Mutations at the interface between an antibody Fv and a Mesorhizobium DUF6894 family protein

The antibody covered a largely acidic target surface, formed by a helix and the strands and loops beside it, with hydrophobic side chains among the charges. Structures and binding outcomes alike were computed, not measured.

Target sequence (possibly one domain of the protein): MPRFFFDLADDGEIHPDTEGVDLPTLESVENEATRALLEIVKDQKSHGFREVAFRVRDQASQLFVVKVTFELSREVRDG

Starting Fv, numbered sequentially along each chain: VH: EVQLVQSGAEVKKPGESLKISCKGSGYTFTFSVIGWVRQMPGKGLEWMGVIFPKISDTRYSPSFQGQVTISADKSISTAYLQWSSLKASDTAMYYCARREILFGDSETDDDMEVWGKGTTVTVSS VL: QSVLTQPPSASGTPGQRVTISCSGSSSKFESEEVYWYQQLPGTAPKLFIYRDNQRASGVPDRFSGSKSGTSASLAISGLRSEDEADYYCAAWAGFLSNTVFGTGTKVTVL

Folding the sequences together gives this model.
Amino acid sequence: MPRFFFDLADDGEIHPDTEGVDLPTLESVENEATRALLEIVKDQKSHGFREVAFRVRDQASQLFVVKVTFELSREVRDG
Amino acid sequence: EVQLVQSGAEVKKPGESLKISCKGSGYTFTFSVIGWVRQMPGKGLEWMGVIFPKISDTRYSPSFQGQVTISADKSISTAYLQWSSLKASDTAMYYCARREILFGDSETDDDMEVWGKGTTVTVSS
Amino acid sequence: QSVLTQPPSASGTPGQRVTISCSGSSSKFESEEVYWYQQLPGTAPKLFIYRDNQRASGVPDRFSGSKSGTSASLAISGLRSEDEADYYCAAWAGFLSNTVFGTGTKVTVL
């Protein structure tokens, strides 16, 4: 079964995946990356901005990136 | 083989501090969360909180917010549960549990959720 | 959702089917994944069912989980003496979310 590596980027800070996960197809890899990324951000503390991504690779090359961007913009009231 | 090794039983007096540990082996810290669960004598399971050590993200159950500190040291694959001032009502069994965030399709990956054997904490005068 | 309600006990004779309910009080429960744990006396809980109906590795196929609406169920078919334990449901909204355990059910094999 092929092995894929899910490097986590959290507001630009990279957390390499040195272990990897065995998954049978590229579709299953895309689905797992998406599901897991959403779990990481699901109960996120409210801030103005956060960007979290999985940069997915196999042993040979980078394959794709899944990214979630959260932005909270407060409306400024004029008098 | 993934295992969580918890620190030994503790007998304490009210007002003392305590830090108990949960050391993981047989896995990397890549994408694990560590949760803490209290079980008072003869009672059910109570969620206390969770830490994602890779990014140092910690969340507490409302009942335990401000009552305990959950932390981790990635360099030694260890999570901690800490009290600054113990109460008699803290007498309980404390479990740590690890869950993988990324699930492989391998049938042999029985490491998806692993529990430590627990740390008994007794607080009495 | 503040608590998941389980019956305090359930019993059966060897070979019978026992079911344990787990009831949430809010619509939030419908979007959460239900996990089931077995706790043998004097031991840590062990994951038996995850994501409503998936058996953990090594769990016999006589254990099954289901979820519908605000209720979930664990069924033990072909009850055996080794199944005598406490069983807890739990609702997981996410890995970093607060988790809610059920009140627990003691299964007795008669």
């Amino acid at each position: 079964m092929p092995r894929f590596f899910f490097d986590l980027a959290d507001d630009g800070e990279i957390h390499p995946d040195t272990e990897g996960v065995d998954l049978p197809t590229l579709e299953s890899v895309e689905n797992e990356a998406t599901r897991a990324l959403l779990e990481i951000v699901k109960d996120q503390k409210s801030h103005g901005f956060r960007e979290v991504a999985f940069r997915v690779r196999d042993q040979a090359s980078q394959l794709f990136v899944v990214k979630v961007t959260f932005e909270l913009s407060r409306e400024v009231r004029d008098g | 083989e993934v295992q969580l090794v918890q620190s030994g039983a503790e007998v304490k007096k009210p007002g003392e501090s305590l830090k108990i540990s949960c050391k993981g082996s047989g896995y990397t810290f890549t994408f694990s969360v560590i949760g803490w669960v209290r079980q008072m004598p003869g009672k059910g399971l109570e969620w206390m909180g969770v830490i994602f050590p890779k990014i140092s993200d910690t969340r507490y159950s409302p009942s335990f917010q401000g009552q305990v500190t959950i932390s981790a040291d990635k360099s030694i694959s260890t999570a901690y549960l800490q009290w600054s001032s113990l109460k008699a009502s803290d007498t309980a069994m404390y479990y740590c549990a690890r869950r993988e965030i990324l699930f492989g399709d391998s049938e042999t990956d029985d490491d998806m959720e692993v529990w430590g054997k627990g740390t008994t904490v007794t607080v009495s005068s | 959702q503040s608590v998941l309600t389980q019956p305090p006990s359930a019993s059966g004779t060897p070979g019978q089917r026992v079911t344990i309910s787990c009831s949430g009080s809010s619509s939030k429960f419908e979007s959460e994944e239900v996990y089931w744990y077995q706790q043998l006396p004097g031991t840590a809980p062990k994951l038996f069912i995850y994501r409503d109906n998936q058996r953990a590795s090594g769990v016999p196929d006589r254990f099954s989980g289901s979820k519908s609406g605000t209720s979930a169920s664990l069924a033990i078919s072909g009850l055996r003496s080794e199944d005598e334990a406490d069983y807890y449901c739990a609702a997981w909204a996410g890995f970093l979310s607060n988790t809610v355990f059920g009140t627990g059910t003691k299964v007795t094999v008669l």

Heavy CDR-H1 and CDR-H2 lay mainly against the target's strands and loops, CDR-H3 reached the helix, and light CDR-L3 met its end. Each variant was compared with the parent sequence, the best design up to that point.

The first variant, with valine in place of heavy Phe52 and serine in place of light Gly94, had much weaker predicted binding. Phe52 had packed against target Leu8 and Ile40, whereas Gly94 only grazed Glu39 and Lys42. No reliable pose emerged, and the two effects could not be separated.

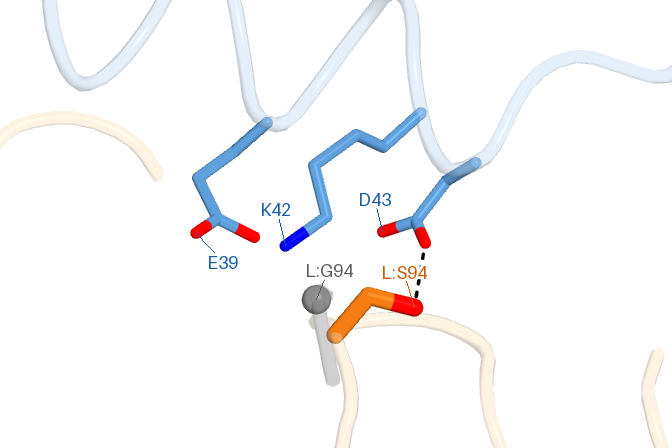
Serine (orange) in place of light Gly94 (gray), with target Glu39, Lys42 and Asp43 (blue). Throughout, dashed lines are the polar contacts of just the one model drawn; the discussion ignores those that don't recur across predictions.

Aspartate in place of heavy Ile101 was predicted to be strongly deleterious. The isoleucine had rested on target Ala36 and Ile40, its backbone hydrogen-bonded to Arg35. The variant could not be placed confidently, probably because a carboxylate suited this hydrophobic patch poorly.

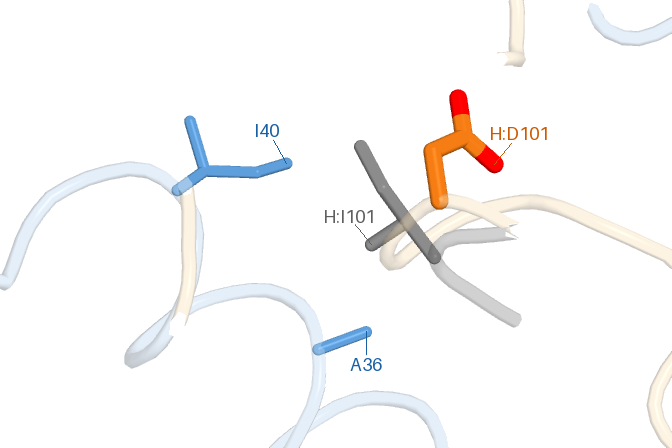
Aspartate in place of heavy Ile101, laid onto the parent's pose beside target Ala36 and Ile40.

With asparagine in place of light Ser97, predicted affinity was essentially unchanged. A hydrogen bond to target Glu39 replaced the one to Asp43, apparently an even exchange, and salt bridges to Glu19 and Glu32 appeared elsewhere. Serine was retained.

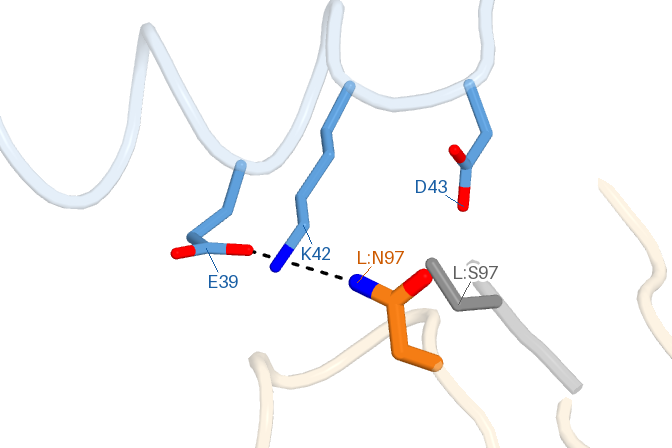
Asparagine in place of light Ser97, near target Glu39, Lys42 and Asp43.

Combining glutamate in place of heavy Gly104 with aspartate in place of light Phe95 was predicted to weaken binding greatly. Gly104 had lain near target Asp22, and Phe95 against Glu39. No dependable pose remained; either new acid may have been repelled.

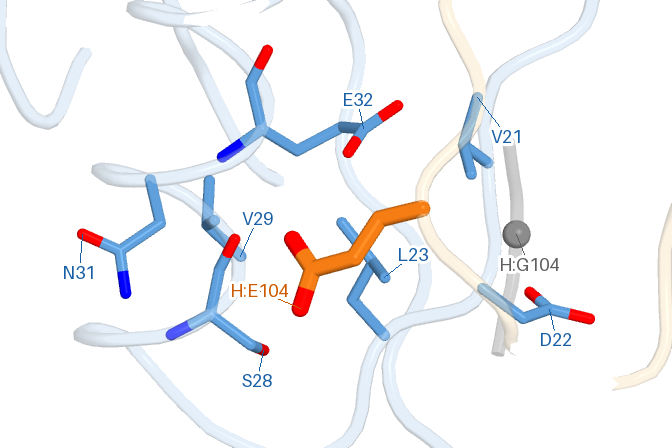
Glutamate in place of heavy Gly104, laid onto the parent's pose near target Val21, Asp22, Leu23 and Glu32.

Arginine in place of heavy Gly104 was predicted to be neutral and was not kept. It only brushed target Glu32. Heavy Arg59 gained a salt bridge to target Asp43 while heavy Asp105 lost its backbone bond to Asp22, changes that may have cancelled.

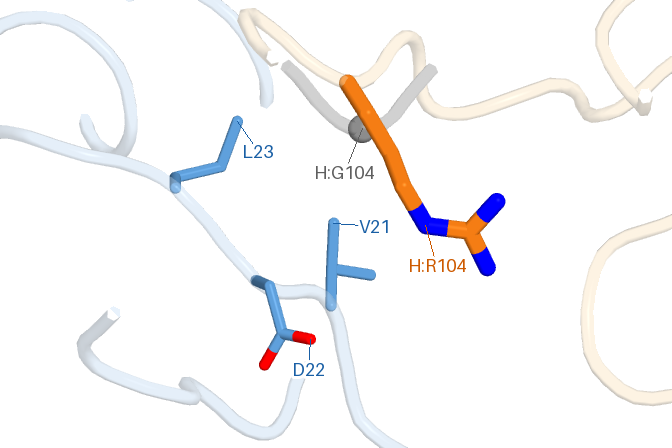
Arginine in place of heavy Gly104, with target Val21, Asp22 and Leu23.

Alanine in place of light Phe95 gave stronger predicted binding and entered the parent sequence. Ring packing on target Glu39 gave way to a backbone hydrogen bond, and light Arg51 was no longer close to the like charge of target Arg35. The smaller residue probably let the loop settle against the helix.

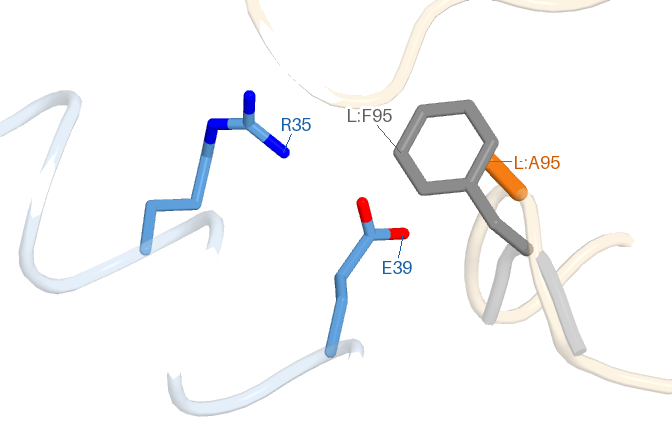
Alanine in place of light Phe95, with target Arg35 and Glu39.

Predicted affinity was lower with arginine in place of heavy Lys54. Both residues packed on target His15 and hydrogen-bonded to His15 and Pro16. The cost may have arisen elsewhere, as light Arg51 again approached target Arg35 and heavy Asp105 left Pro24.

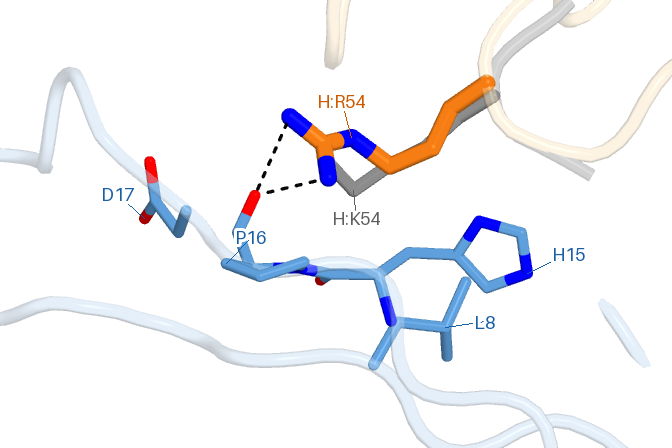
Arginine in place of heavy Lys54, beside target His15 and Pro16.

Methionine in place of heavy Ile55, together with valine in place of heavy Ile101, was predicted to be very harmful. The isoleucines had packed on target His15 and Ala36, respectively. Although both mutations preserved hydrophobicity, no credible pose was found, suggesting that shape mattered at one or both sites.

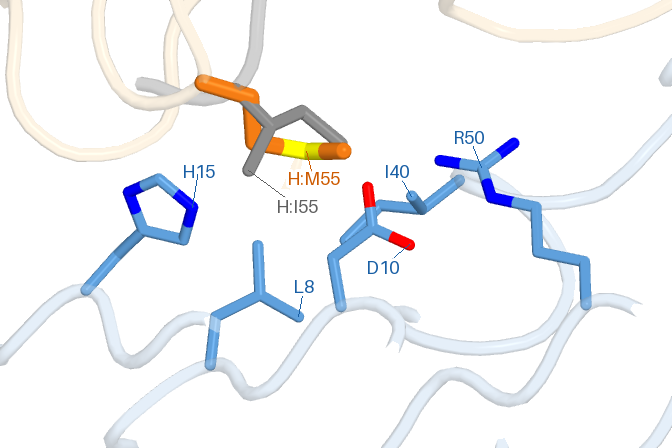
Methionine in place of heavy Ile55, with target Leu8, Asp10 and His15.

Serine in place of both heavy Asp105 and light Gly94 was predicted to be beneficial, and both mutations were carried forward. Heavy Ser105 kept the backbone bond to target Asp22 but lost packing on Pro24. Light Ser94 hydrogen-bonded to the backbone of target Glu39 and packed on Glu39 and Lys42, where glycine had made little contact.

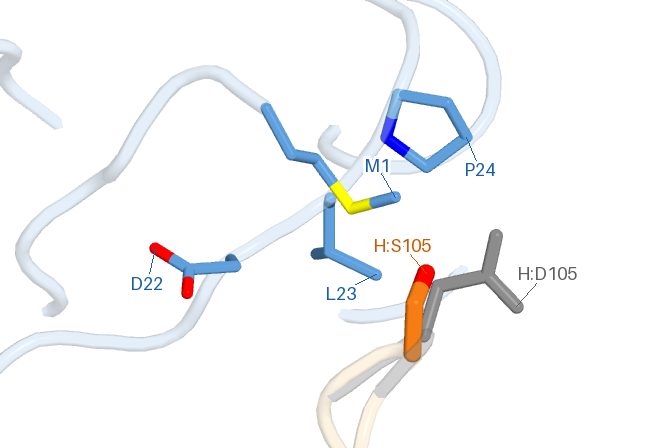
Serine in place of heavy Asp105, with target Met1, Asp22 and Pro24.

Restoring glycine in place of light Ser94 made predicted binding far weaker. The serine's hydrogen bond and packing vanished, as did bonds from heavy Arg59 to the backbone of target Ile40 and Lys42. This reversion isolated Ser94 as important and suggested that heavy Val52 had caused the first variant's loss.

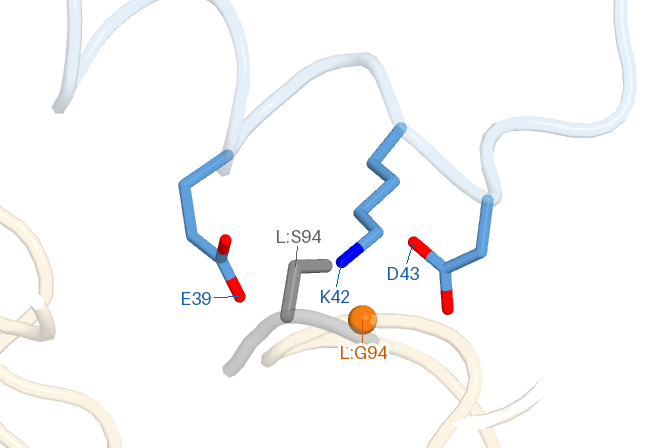
Glycine in place of light Ser94, near target Glu39, Lys42 and Asp43.

A variant with alanine in place of heavy Phe31 and tryptophan in place of light Ala95 had sharply lower predicted affinity. Phe31 had covered target Phe6, Asp17 and Phe54, and Ala95 had bonded to Glu39. The pose became uncertain; lost packing, crowding by tryptophan, or both could have been responsible.

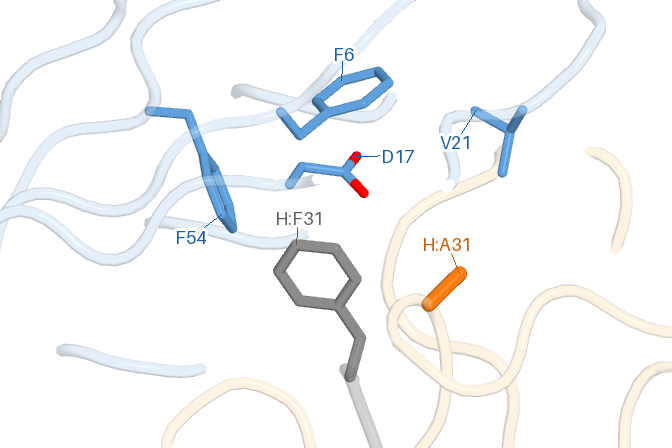
Alanine in place of heavy Phe31, with target Phe6, Asp17 and Phe54.

Glutamine in place of heavy Lys54, paired with leucine in place of heavy Phe103, was predicted to weaken binding. Glutamine held target His15 but lost the lysine's contacts with Leu8 and Pro16. Leucine kept the backbone bond to target Glu32 but not the packing on Arg35. Either loss might have mattered.

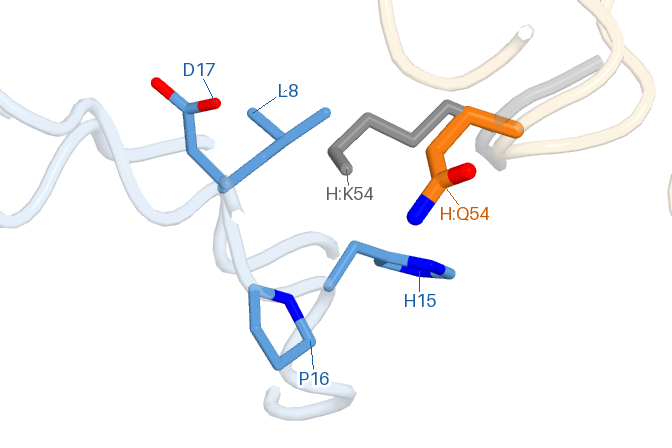
Glutamine in place of heavy Lys54, with target Leu8, His15 and Pro16.

Histidine in place of heavy Phe31 was predicted to be helpful and joined the parent sequence. It gave up target Phe6 and Phe54, hydrogen-bonded to Asp17 and packed on Asp17 and Gly20. A polar ring seemed to suit this acidic loop better.

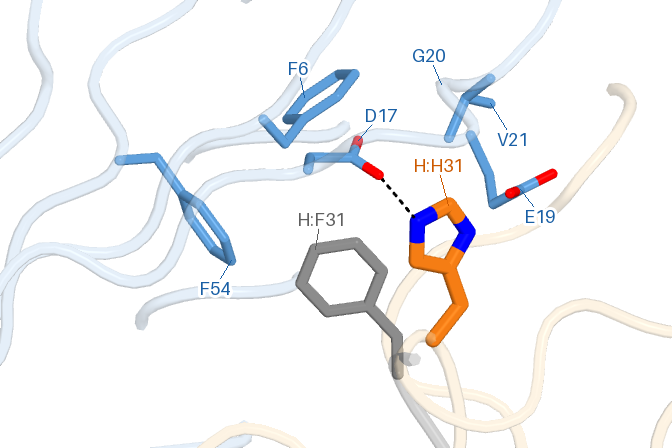
Histidine in place of heavy Phe31, with target Phe6, Asp17, Gly20 and Phe54.

Tyrosine in place of heavy Phe52 with asparagine in place of heavy Asp57 lowered predicted affinity substantially. Tyrosine still packed on target Ile40 but not Leu8, and the uncharged asparagine lost the salt bridge to target Arg50. Neither mutation was examined alone.

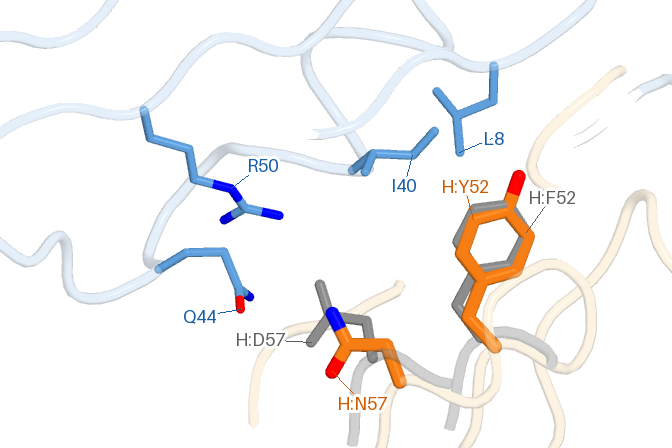
Tyrosine in place of heavy Phe52 and asparagine in place of heavy Asp57, with target Leu8, Ile40 and Arg50.

For isoleucine in place of heavy Asp109, predicted binding was much weaker. Neither residue touched the target consistently, so the contacts did not explain the result. The aspartate may have supported the shape of CDR-H3.

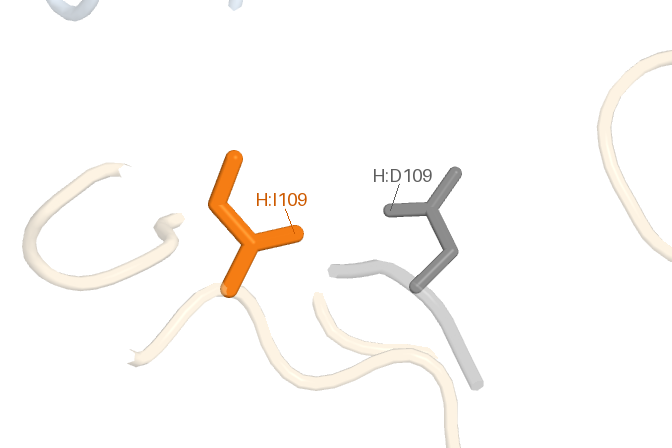
Isoleucine in place of heavy Asp109, with the parent laid onto the variant's pose and no target residue near enough to draw.

Tyrosine in place of light Ser97 was predicted to be highly deleterious. It lost the hydrogen bond and packing with target Asp43, while heavy Ile101 lost contact with Ile40. The ring was probably too large for a site that had accepted asparagine.

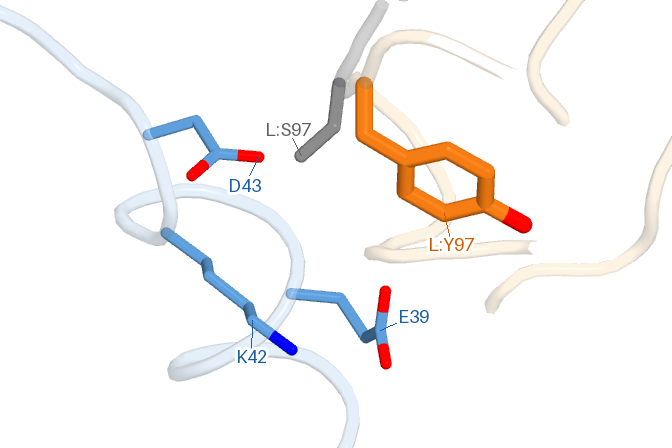
Tyrosine in place of light Ser97, near target Glu39, Lys42 and Asp43.

Predicted binding was weaker with tyrosine in place of light Leu96. Leucine had packed on target Ile40, which tyrosine only skimmed, and light Glu32 came near the like charge of target Asp43. The aliphatic side chain apparently fitted better.

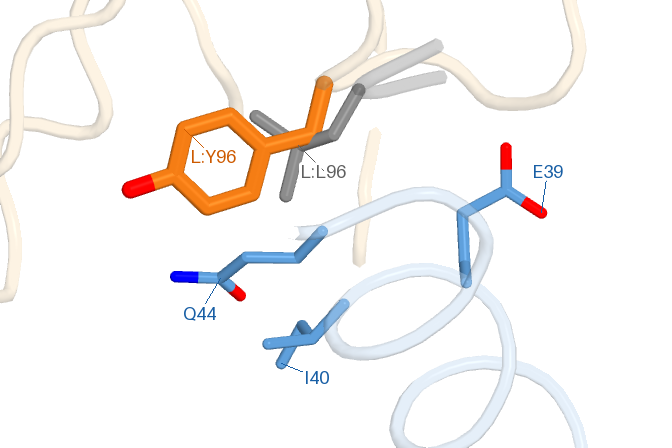
Tyrosine in place of light Leu96, with target Glu39, Ile40 and Gln44.

The best design overall carried heavy His31 and Ser105 and light Ser94 and Ala95. Its modelled interface was confident, and its predicted binding was far stronger than that of the starting Fv.

Final sequence: VH: EVQLVQSGAEVKKPGESLKISCKGSGYTFTHSVIGWVRQMPGKGLEWMGVIFPKISDTRYSPSFQGQVTISADKSISTAYLQWSSLKASDTAMYYCARREILFGSSETDDDMEVWGKGTTVTVSS VL: QSVLTQPPSASGTPGQRVTISCSGSSSKFESEEVYWYQQLPGTAPKLFIYRDNQRASGVPDRFSGSKSGTSASLAISGLRSEDEADYYCAAWASALSNTVFGTGTKVTVL

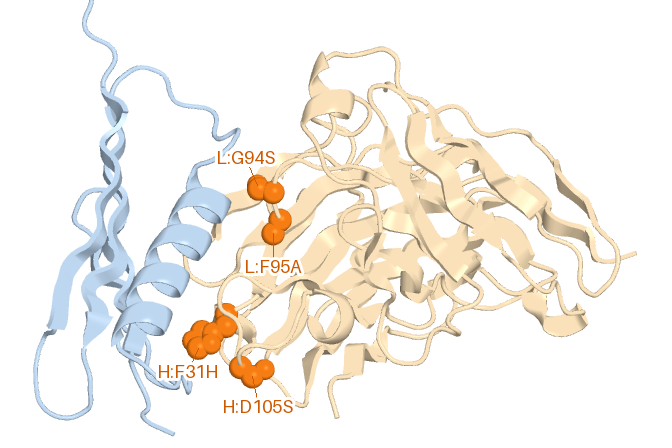
The final complex, with the target pale blue, the Fv pale orange and the mutated side chains as orange spheres.

Overall, the predictions favored a hydrophobic center: heavy Phe52, Ile55 and Ile101 and light Leu96 over target Leu8 and Ile40, with heavy Leu102 on Phe6, Val21 and Ala36. Along target Glu39 to Asp43 they favored small residues able to hydrogen-bond, namely light Ser94, Ala95 and Ser97. At the polar rim, the preferred design set heavy His31 against target Asp17, heavy Lys54 against His15 and Pro16, and heavy Asp57 against Arg50, although the value of that salt bridge was not isolated. The predictions argued against an acid at heavy 101, glycine at light 94, bulky aromatics at light 95 to 97, and a hydrophobic replacement for heavy Asp109, despite its lack of steady target contact.